Interviewer: The target is CheW, a chemotaxis protein from Xanthomonas perforans, and the binder is a nanobody. Both chains are numbered sequentially from 1.

Target sequence: LDVMPGDADVAAQYLTFQLDGETFATSILGIREIIQYRAPTPVPSMPDCVRGVINLRGAVVPVVDLQSRLGRADSTIGKRSCIVIVASEQAQGTQVIGVLVDAVNAVIEQAEQDIEAA

Starting nanobody: QVQLQESGGGLVQAGGSLRLTCALSERSSLILALGWFRQPPGKEREFVASLEVYSGDTHYTDSVKGRFTISRDNAENTLYLQMNSLKTEDTAVYYCAAGYLATGRRPSDYQYWGQGTQVTVSS

The two are predicted to dock like this:
Amino acid sequence: LDVMPGDADVAAQYLTFQLDGETFATSILGIREIIQYRAPTPVPSMPDCVRGVINLRGAVVPVVDLQSRLGRADSTIGKRSCIVIVASEQAQGTQVIGVLVDAVNAVIEQAEQDIEAA
Amino acid sequence: QVQLQESGGGLVQAGGSLRLTCALSERSSLILALGWFRQPPGKEREFVASLEVYSGDTHYTDSVKGRFTISRDNAENTLYLQMNSLKTEDTAVYYCAAGYLATGRRPSDYQYWGQGTQVTVSS
């Protein structure tokens, strides 16, 4: 892995994961935790890519099927399926969502220009 | 960073059982695999068992399948190795390890290591 020029003190870290046999990477900066898959409770009126909600230590967290969100077929749940809990900053505060992926594989360090954002 | 501390080693007769414990200093979302390795006298460190943290999948080297069980207590942030039907060839220093590769089975796949605990199996 190459580091960015002039930043030998900083290396970007990425989580690699699987969607339908393809490998993706995302920055670890927004990741709060990764949990084993558990079936979300369906909620009416949510977009088709939202599988439902889970109770995470008392908080209601929507679970987005990332493959479906990308316009692909719905994910097939397997033994390695995981929910990646991510936080994003919003105008009205931090929003937490769960992102369903087929598996998580590795944490890597790599120059950011070599990685496609998820 | 993650620090690991093994305990539970000792002297045991062949056919006996022993349970190793590995306390982890923190729960890191970046750790994707936990594992046990061993170093027999005069040999290189070798893989024993691993656990994929988020899927729960476990893997074992052939010589311990059916006799050893890796497990985890998330509440206490503790990894275990239950060793049953011990044989003299199980004599080794046992190490717990944590790594960034979910399916890691080689020592180079693991970034954090304990100091080791001696297991001696007498005939």

Every structure and outcome we discuss is computed; no laboratory measurement of affinity supports any of them. Trial 1 is D57S/Y100R, one edit in CDR2 and one in CDR3. What happens?

Designer: The pair is predicted to improve binding, so both edits carry forward. In the starting sequence, Asp57 forms a salt bridge with the target's Lys79, while Tyr100 rests against Val107 and pairs with it backbone to backbone. Ser57 keeps only a slight contact near Lys79 and Arg80. Arg100 retains both Val107 contacts and adds a salt bridge to the target's Glu109. That new charge pairing probably outweighs the lost one, though the edits are not tested separately.

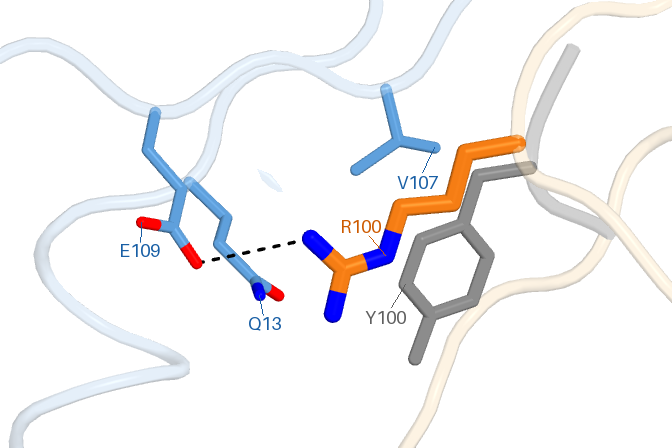
Close-up of Y100R with the target's Gln13, Val107 and Glu109; the old side chain is gray, the new one orange and the target blue. The close-ups each come from a single predicted structure, whose polar contacts are dashed; the text follows the consensus of the predictions, so the two can differ.

Interviewer: Trial 2 is S55L/R100L, putting leucine in both CDR2 and CDR3.

Designer: A large predicted loss, so the parent sequence stays. There, the backbone of Ser55 hydrogen-bonds to the target's Gln36 and its side chain touches Arg80, while Arg100 reaches Glu109. With both leucines, the model no longer places the binder reliably, so there are no new contacts to read. Leucine carries no charge for Glu109, which likely contributes.

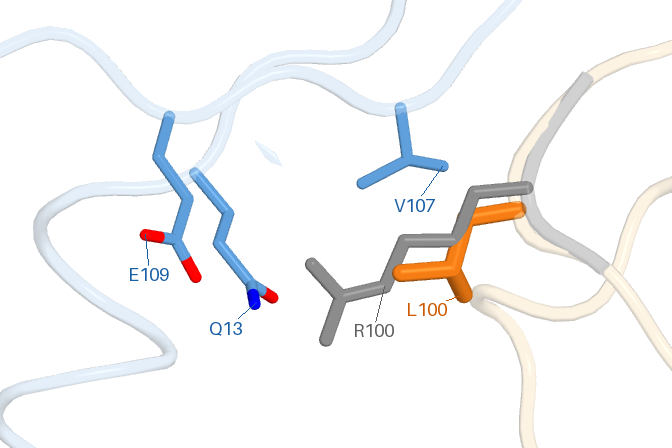
Close-up of R100L, laid onto the earlier pose, with the target's Gln13, Val107 and Glu109.

Interviewer: Trial 3 is S55V/A102G. Position 102 is in CDR3.

Designer: Predicted affinity decreases sharply. Ala102 in the parent sequence pairs through its backbone with the target's Asn105 and lies against it; Ser55 works at Gln36 and Arg80. The edited binder has no dependable placement. One possible reason is that glycine makes the loop more flexible just where that pairing needs order, but the valine may be equally to blame.

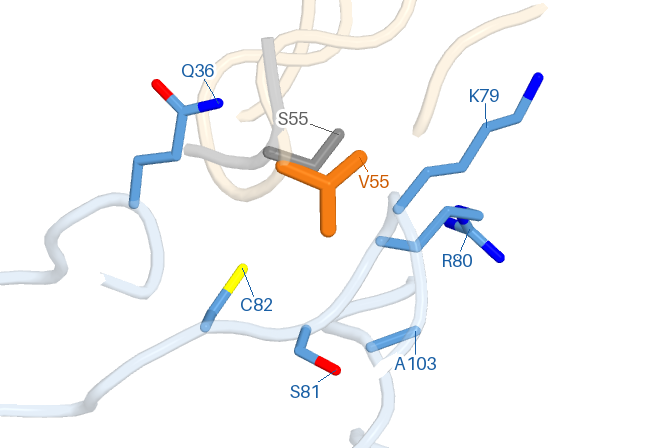
Close-up of S55V, laid onto the earlier pose, with the target's Gln36, Lys79, Arg80, Ser81, Cys82 and Ala103.

Interviewer: Trial 4 is Y54F/S57D. Phenylalanine is tyrosine without the hydroxyl, and the second edit brings back the starting aspartate.

Designer: Together they are predicted to be deleterious. Tyr54 sits against the target's Ile34; Phe54 spreads over Ile34, Ile35, Cys82 and Val104. Asp57 regains its salt bridge with Lys79. Against that, Glu52 loses some of its contact with Arg80, though not its salt bridge. On paper the interface looks richer, so the contacts don't really explain the loss.

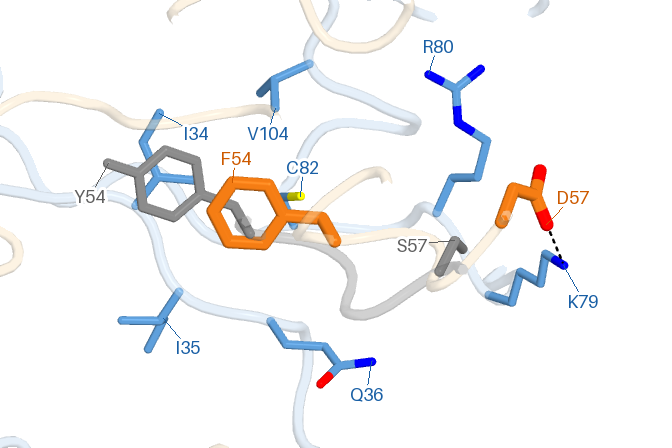
Close-up of Y54F and S57D with the target's Ile34, Ile35, Gln36, Lys79, Arg80, Cys82 and Val104.

Interviewer: Trial 5 is E52Q/R100W, replacing a charged residue in CDR2 and another in CDR3.

Designer: This is predicted to impair binding severely. In the parent sequence, Glu52 forms a salt bridge with the target's Arg80, and Arg100 forms one with Glu109. Neither glutamine nor tryptophan is charged, so both pairings become impossible. That is a likely cause of the collapse, in which the model loses any trustworthy pose.

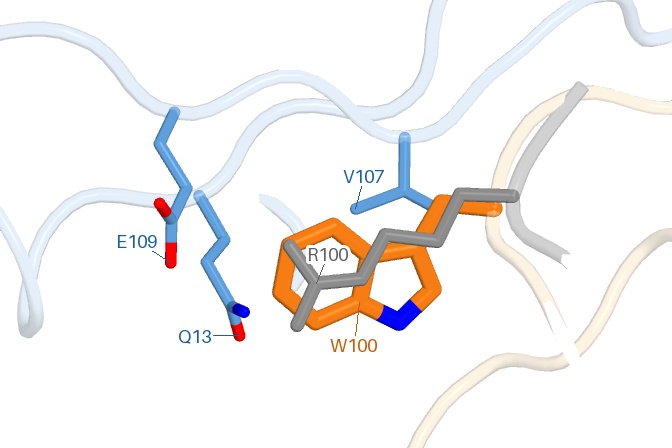
Close-up of R100W with the target's Gln13, Val107 and Glu109.

Interviewer: Trial 6 is S55Y/R100H.

Designer: Binding is predicted to weaken, though the pose holds. Tyr55 keeps the backbone hydrogen bond to the target's Gln36 and touches Lys79 as well as Arg80. His100 keeps its Val107 contacts but loses the salt bridge to Glu109. In CDR1, Leu32 also gives up Leu15 and Val107. Histidine is usually only weakly charged, which may explain the missing salt bridge.

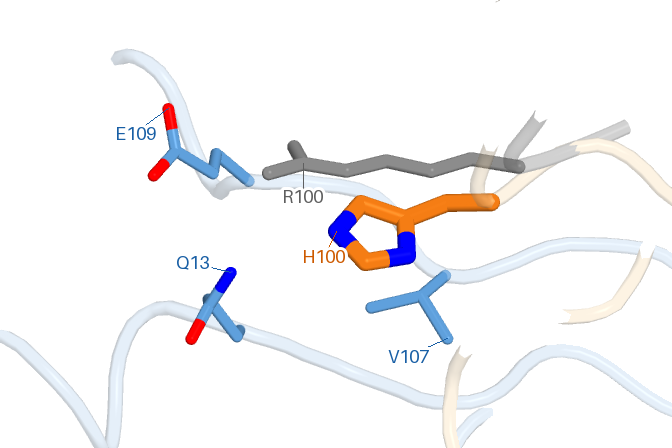
Close-up of R100H with the target's Gln13, Val107 and Glu109.

Interviewer: Trial 7 is S28N/Y54G, with the first edit in CDR1.

Designer: Predicted affinity drops a long way, and no reliable pose remains. Ser28 has no lasting contact with the target in the parent sequence, whereas Tyr54 covers Ile34. Glycine has no side chain to cover anything, so Y54G is the likelier culprit, although the trial can't prove it.

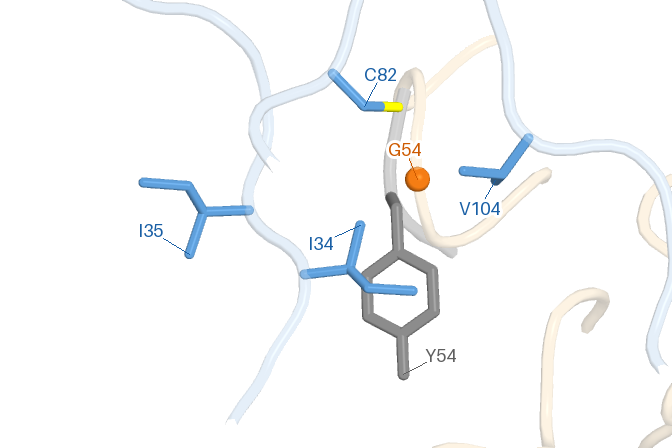
Close-up of Y54G, laid onto the earlier pose, with the target's Ile34, Ile35, Cys82 and Val104.

Interviewer: Trial 8 is Y54A/A102W: a small residue in CDR2, a very large one in CDR3.

Designer: Strongly deleterious, by prediction. Tyr54 again gives up its place against the target's Ile34, and Ala102 its place beside Asn105. The model cannot settle on a way to dock the result. Alanine is probably too short to replace the tyrosine ring, and tryptophan may be too bulky for its spot; the trial doesn't separate the two.

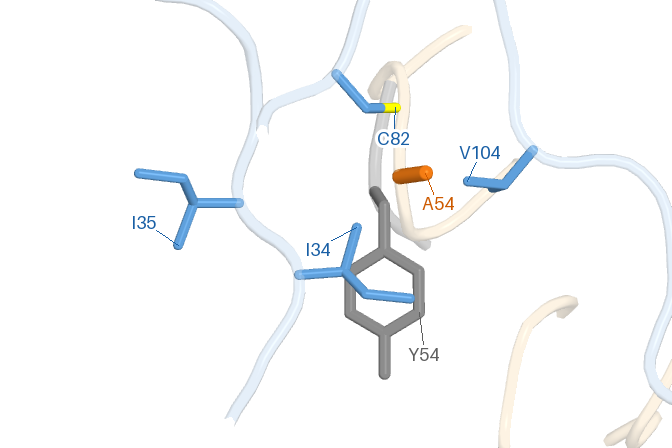
Close-up of Y54A, laid onto the earlier pose, with the target's Ile34, Ile35, Cys82 and Val104.

Interviewer: Trial 9 is L30V/Y54H/S57N, one edit in CDR1 and two in CDR2.

Designer: Another large predicted loss, again without a usable pose. In the parent sequence, Leu30 nestles against the target's Ile34 and Val107, Tyr54 shares Ile34, and Ser57 makes only light contact. Valine is smaller than leucine and histidine more polar than tyrosine, so the hydrophobic contact probably suffers. Which edit matters most is unknown.

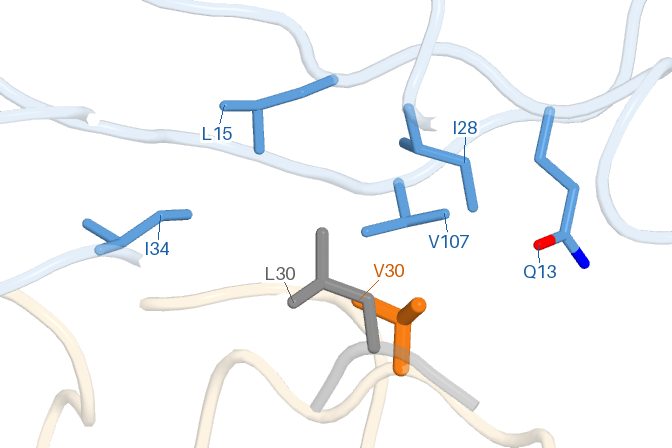
Close-up of L30V, laid onto the earlier pose, with the target's Gln13, Leu15, Ile28, Ile34 and Val107.

Interviewer: Trial 10 is L30F/E52Y/A102N, touching all three CDRs.

Designer: The triple edit is predicted to impair binding badly, and its placement is too uncertain to read. The parent sequence has Leu30 on the target's Ile34 and Val107, Glu52 bridged to Arg80, and Ala102 paired with Asn105. Tyrosine cannot supply glutamate's negative charge opposite Arg80, a plausible part of the trouble. Nothing here condemns A102N by itself.

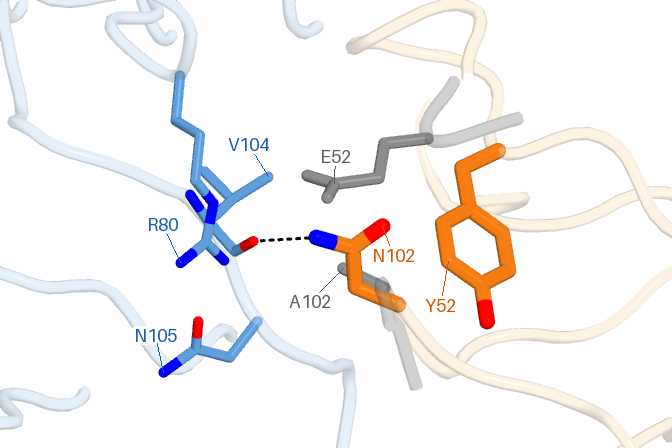
Close-up of A102N and E52Y with the target's Arg80, Val104 and Asn105.

Interviewer: Trial 11 is S28N/R100Y, which returns position 100 to its starting tyrosine.

Designer: Predicted affinity falls steeply, yet this time the pose survives, so the change is visible. Tyr100 keeps the backbone pairing and the contact with the target's Val107; what disappears is the salt bridge to Glu109. Asn28, like Ser28, finds no lasting partner. The lost charge pairing is the likeliest explanation.

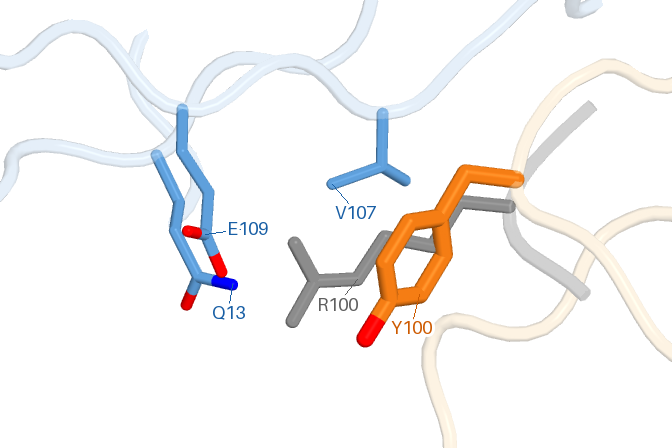
Close-up of R100Y with the target's Gln13, Val107 and Glu109.

Interviewer: Trial 12 is Y54F/A102P.

Designer: The pair is predicted to be deleterious, and the binder moves to a different pose. Phe54 now lies among the target's Phe17, Thr26, Leu66, Val84, Val86 and Val99, with a backbone hydrogen bond to Arg69. Pro102 meets Tyr14, Thr26 and Ser27 instead of Asn105. Proline's rigid ring probably disfavors the original backbone pairing at 102.

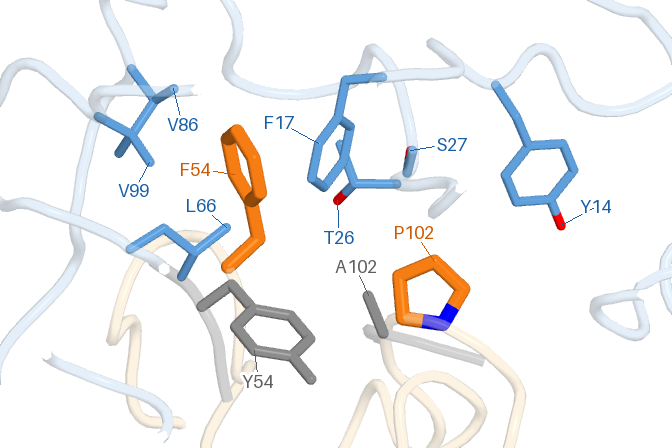
Close-up of Y54F and A102P, with the old binder laid onto the new pose, and the target's Tyr14, Phe17, Thr26, Ser27, Leu66, Val86 and Val99.

Interviewer: Trial 13 is E52W/R100V.

Designer: A severe loss is predicted, and no firm pose comes back. As before, Glu52 faces the target's Arg80 and Arg100 faces Glu109 in the parent sequence. Tryptophan and valine are both uncharged, so the two salt bridges presumably go together.

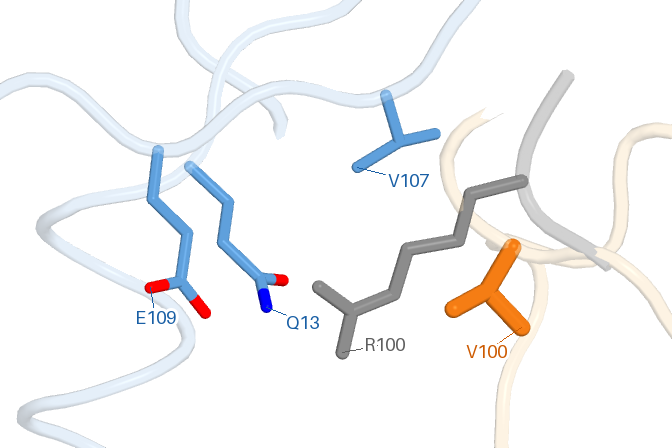
Close-up of R100V, laid onto the earlier pose, with the target's Gln13, Val107 and Glu109.

Interviewer: Trial 14 is L101R/A102N/D109Q, all in CDR3.

Designer: These edits are predicted to be beneficial, and all three join the parent sequence. Asn102 keeps the backbone pairing with the target's Asn105, and its side chain adds a hydrogen bond to the backbone of Val104. Arg101 rests on Ala106, where Leu101 had only a faint contact. Residue 109 has no lasting contact before or after. In CDR1, the Ser29 side chain gains a hydrogen bond to the backbone of Ile34, while Leu30 and Leu32 lose some contacts. Asparagine's polar side chain, which alanine lacks, probably helps, but the three edits aren't separated.

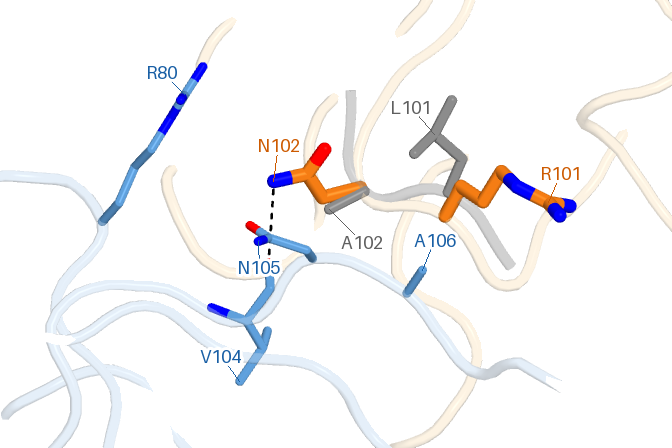
Close-up of A102N and L101R with the target's Arg80, Val104, Asn105 and Ala106.

Interviewer: Trial 15 is S29T/Y54V.

Designer: Predicted affinity decreases greatly, and the pose is lost. In the updated parent sequence, Ser29 touches the target's Glu33 and Ile34. Tyr54 is busier than before: it covers Ile34, Ile35, Gln36, Cys82 and Val104, and its side chain hydrogen-bonds to the backbone of Ile34. Valine has neither ring nor hydroxyl, so it likely cannot do that job. The threonine's share is unclear.

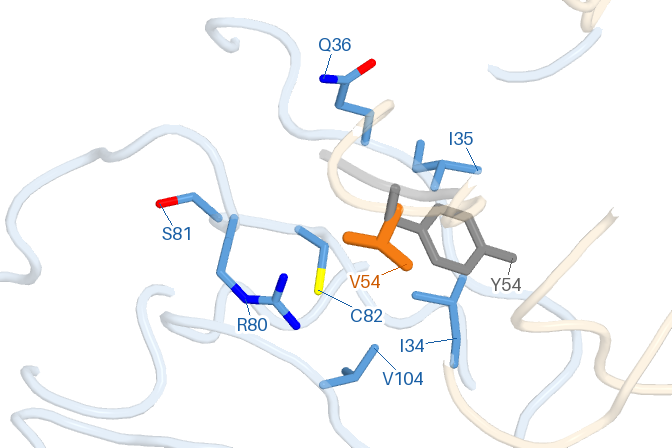
Close-up of Y54V with the target's Ile34, Ile35, Gln36, Arg80, Ser81, Cys82 and Val104.

Interviewer: Trial 16 is V53A/R101E, which trims a CDR2 residue and reverses a charge in CDR3.

Designer: There is a predicted gain, and both edits carry forward. The contacts offer little explanation. Val53 only grazes the target's Gln36, and Ala53 has no lasting contact; Glu101 rests on Ala106 just as Arg101 does. The cause may lie outside the listed contacts.

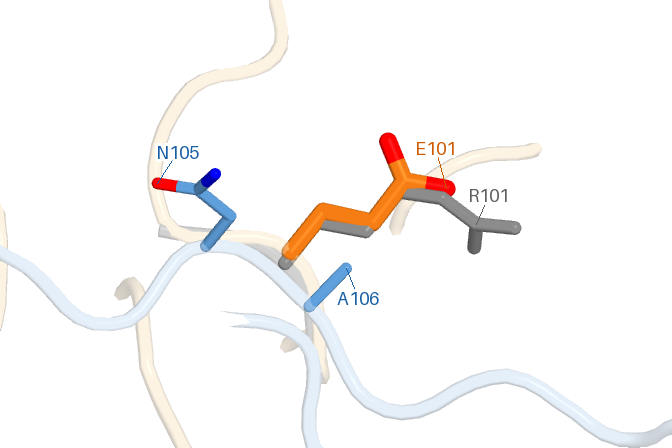
Close-up of R101E with the target's Asn105 and Ala106.

Interviewer: Trial 17 is S29T/R100D/N102P.

Designer: Binding is predicted to suffer heavily, with no credible pose, so the parent sequence remains. Arg100 there hydrogen-bonds to the target's Gln13 and holds Val107, while Asn102 engages Val104 and Asn105. Proline can offer neither asparagine's polar side chain nor its backbone freedom, a probable factor among three simultaneous edits.

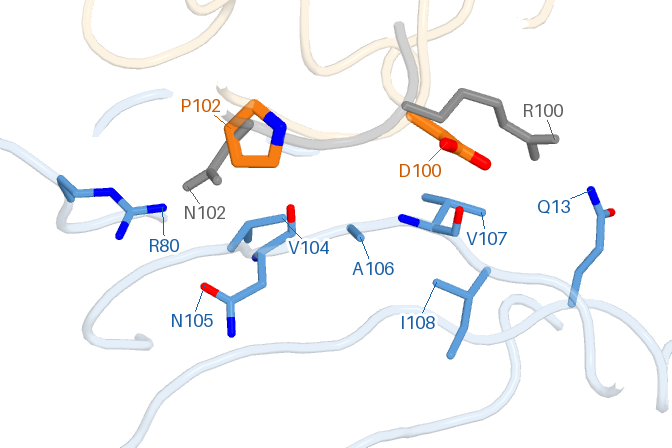
Close-up of R100D and N102P with the target's Gln13, Arg80, Val104, Asn105, Ala106, Val107 and Ile108.

Interviewer: Which sequence is the overall best?

Designer: The one from trial 16, predicted to bind far better than the starting nanobody. It carries V53A/D57S/Y100R/L101E/A102N/D109Q.

Final nanobody: QVQLQESGGGLVQAGGSLRLTCALSERSSLILALGWFRQPPGKEREFVASLEAYSGSTHYTDSVKGRFTISRDNAENTLYLQMNSLKTEDTAVYYCAAGRENTGRRPSQYQYWGQGTQVTVSS

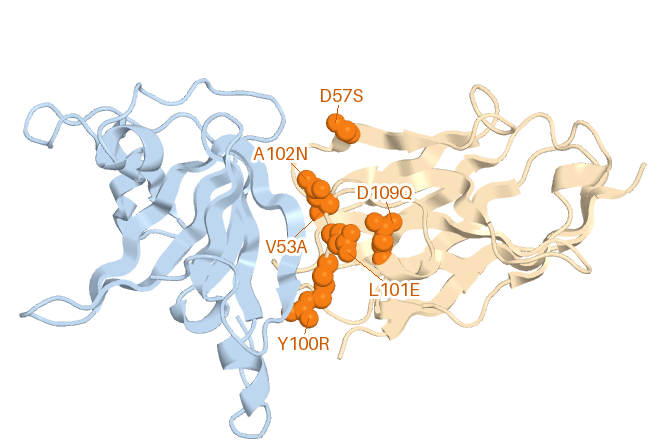
The whole final complex, with the target pale blue, the binder pale orange and the side chains that differ from the start shown as orange spheres.

Interviewer: So what does this target want from a binder?

Designer: The predictions favor a hydrophobic center with polar and charged contacts around it. Tyrosine at 54 suits the patch formed by the target's Ile34, Ile35, Cys82 and Val104. Every replacement tried there fares worse, always alongside another edit. Leu30 and Leu32 extend the greasy contact; valine and phenylalanine at 30 appear only in failing combinations.

Glutamate at 52 is favored opposite Arg80, and no uncharged substitute succeeds. At 100, arginine is the best choice seen: it bridges to Glu109 in the earlier parent sequence and bonds to Gln13 in the final one, where that salt bridge is no longer listed. Asparagine at 102 fits Val104 and Asn105 in the final setting, though it also appears in one failed trio. Glycine, tryptophan and proline there are best avoided.

Small serines at 29, 55 and 57 look safest. Ser29 bonds to the backbone of Ile34 and Ser57 to Lys79, while Ser55 lies against Lys79 and Arg80. Restoring aspartate at 57 recovers a salt bridge but comes with a predicted loss. Since nearly all these edits travel in groups, each preference is a lead to test singly, not a rule.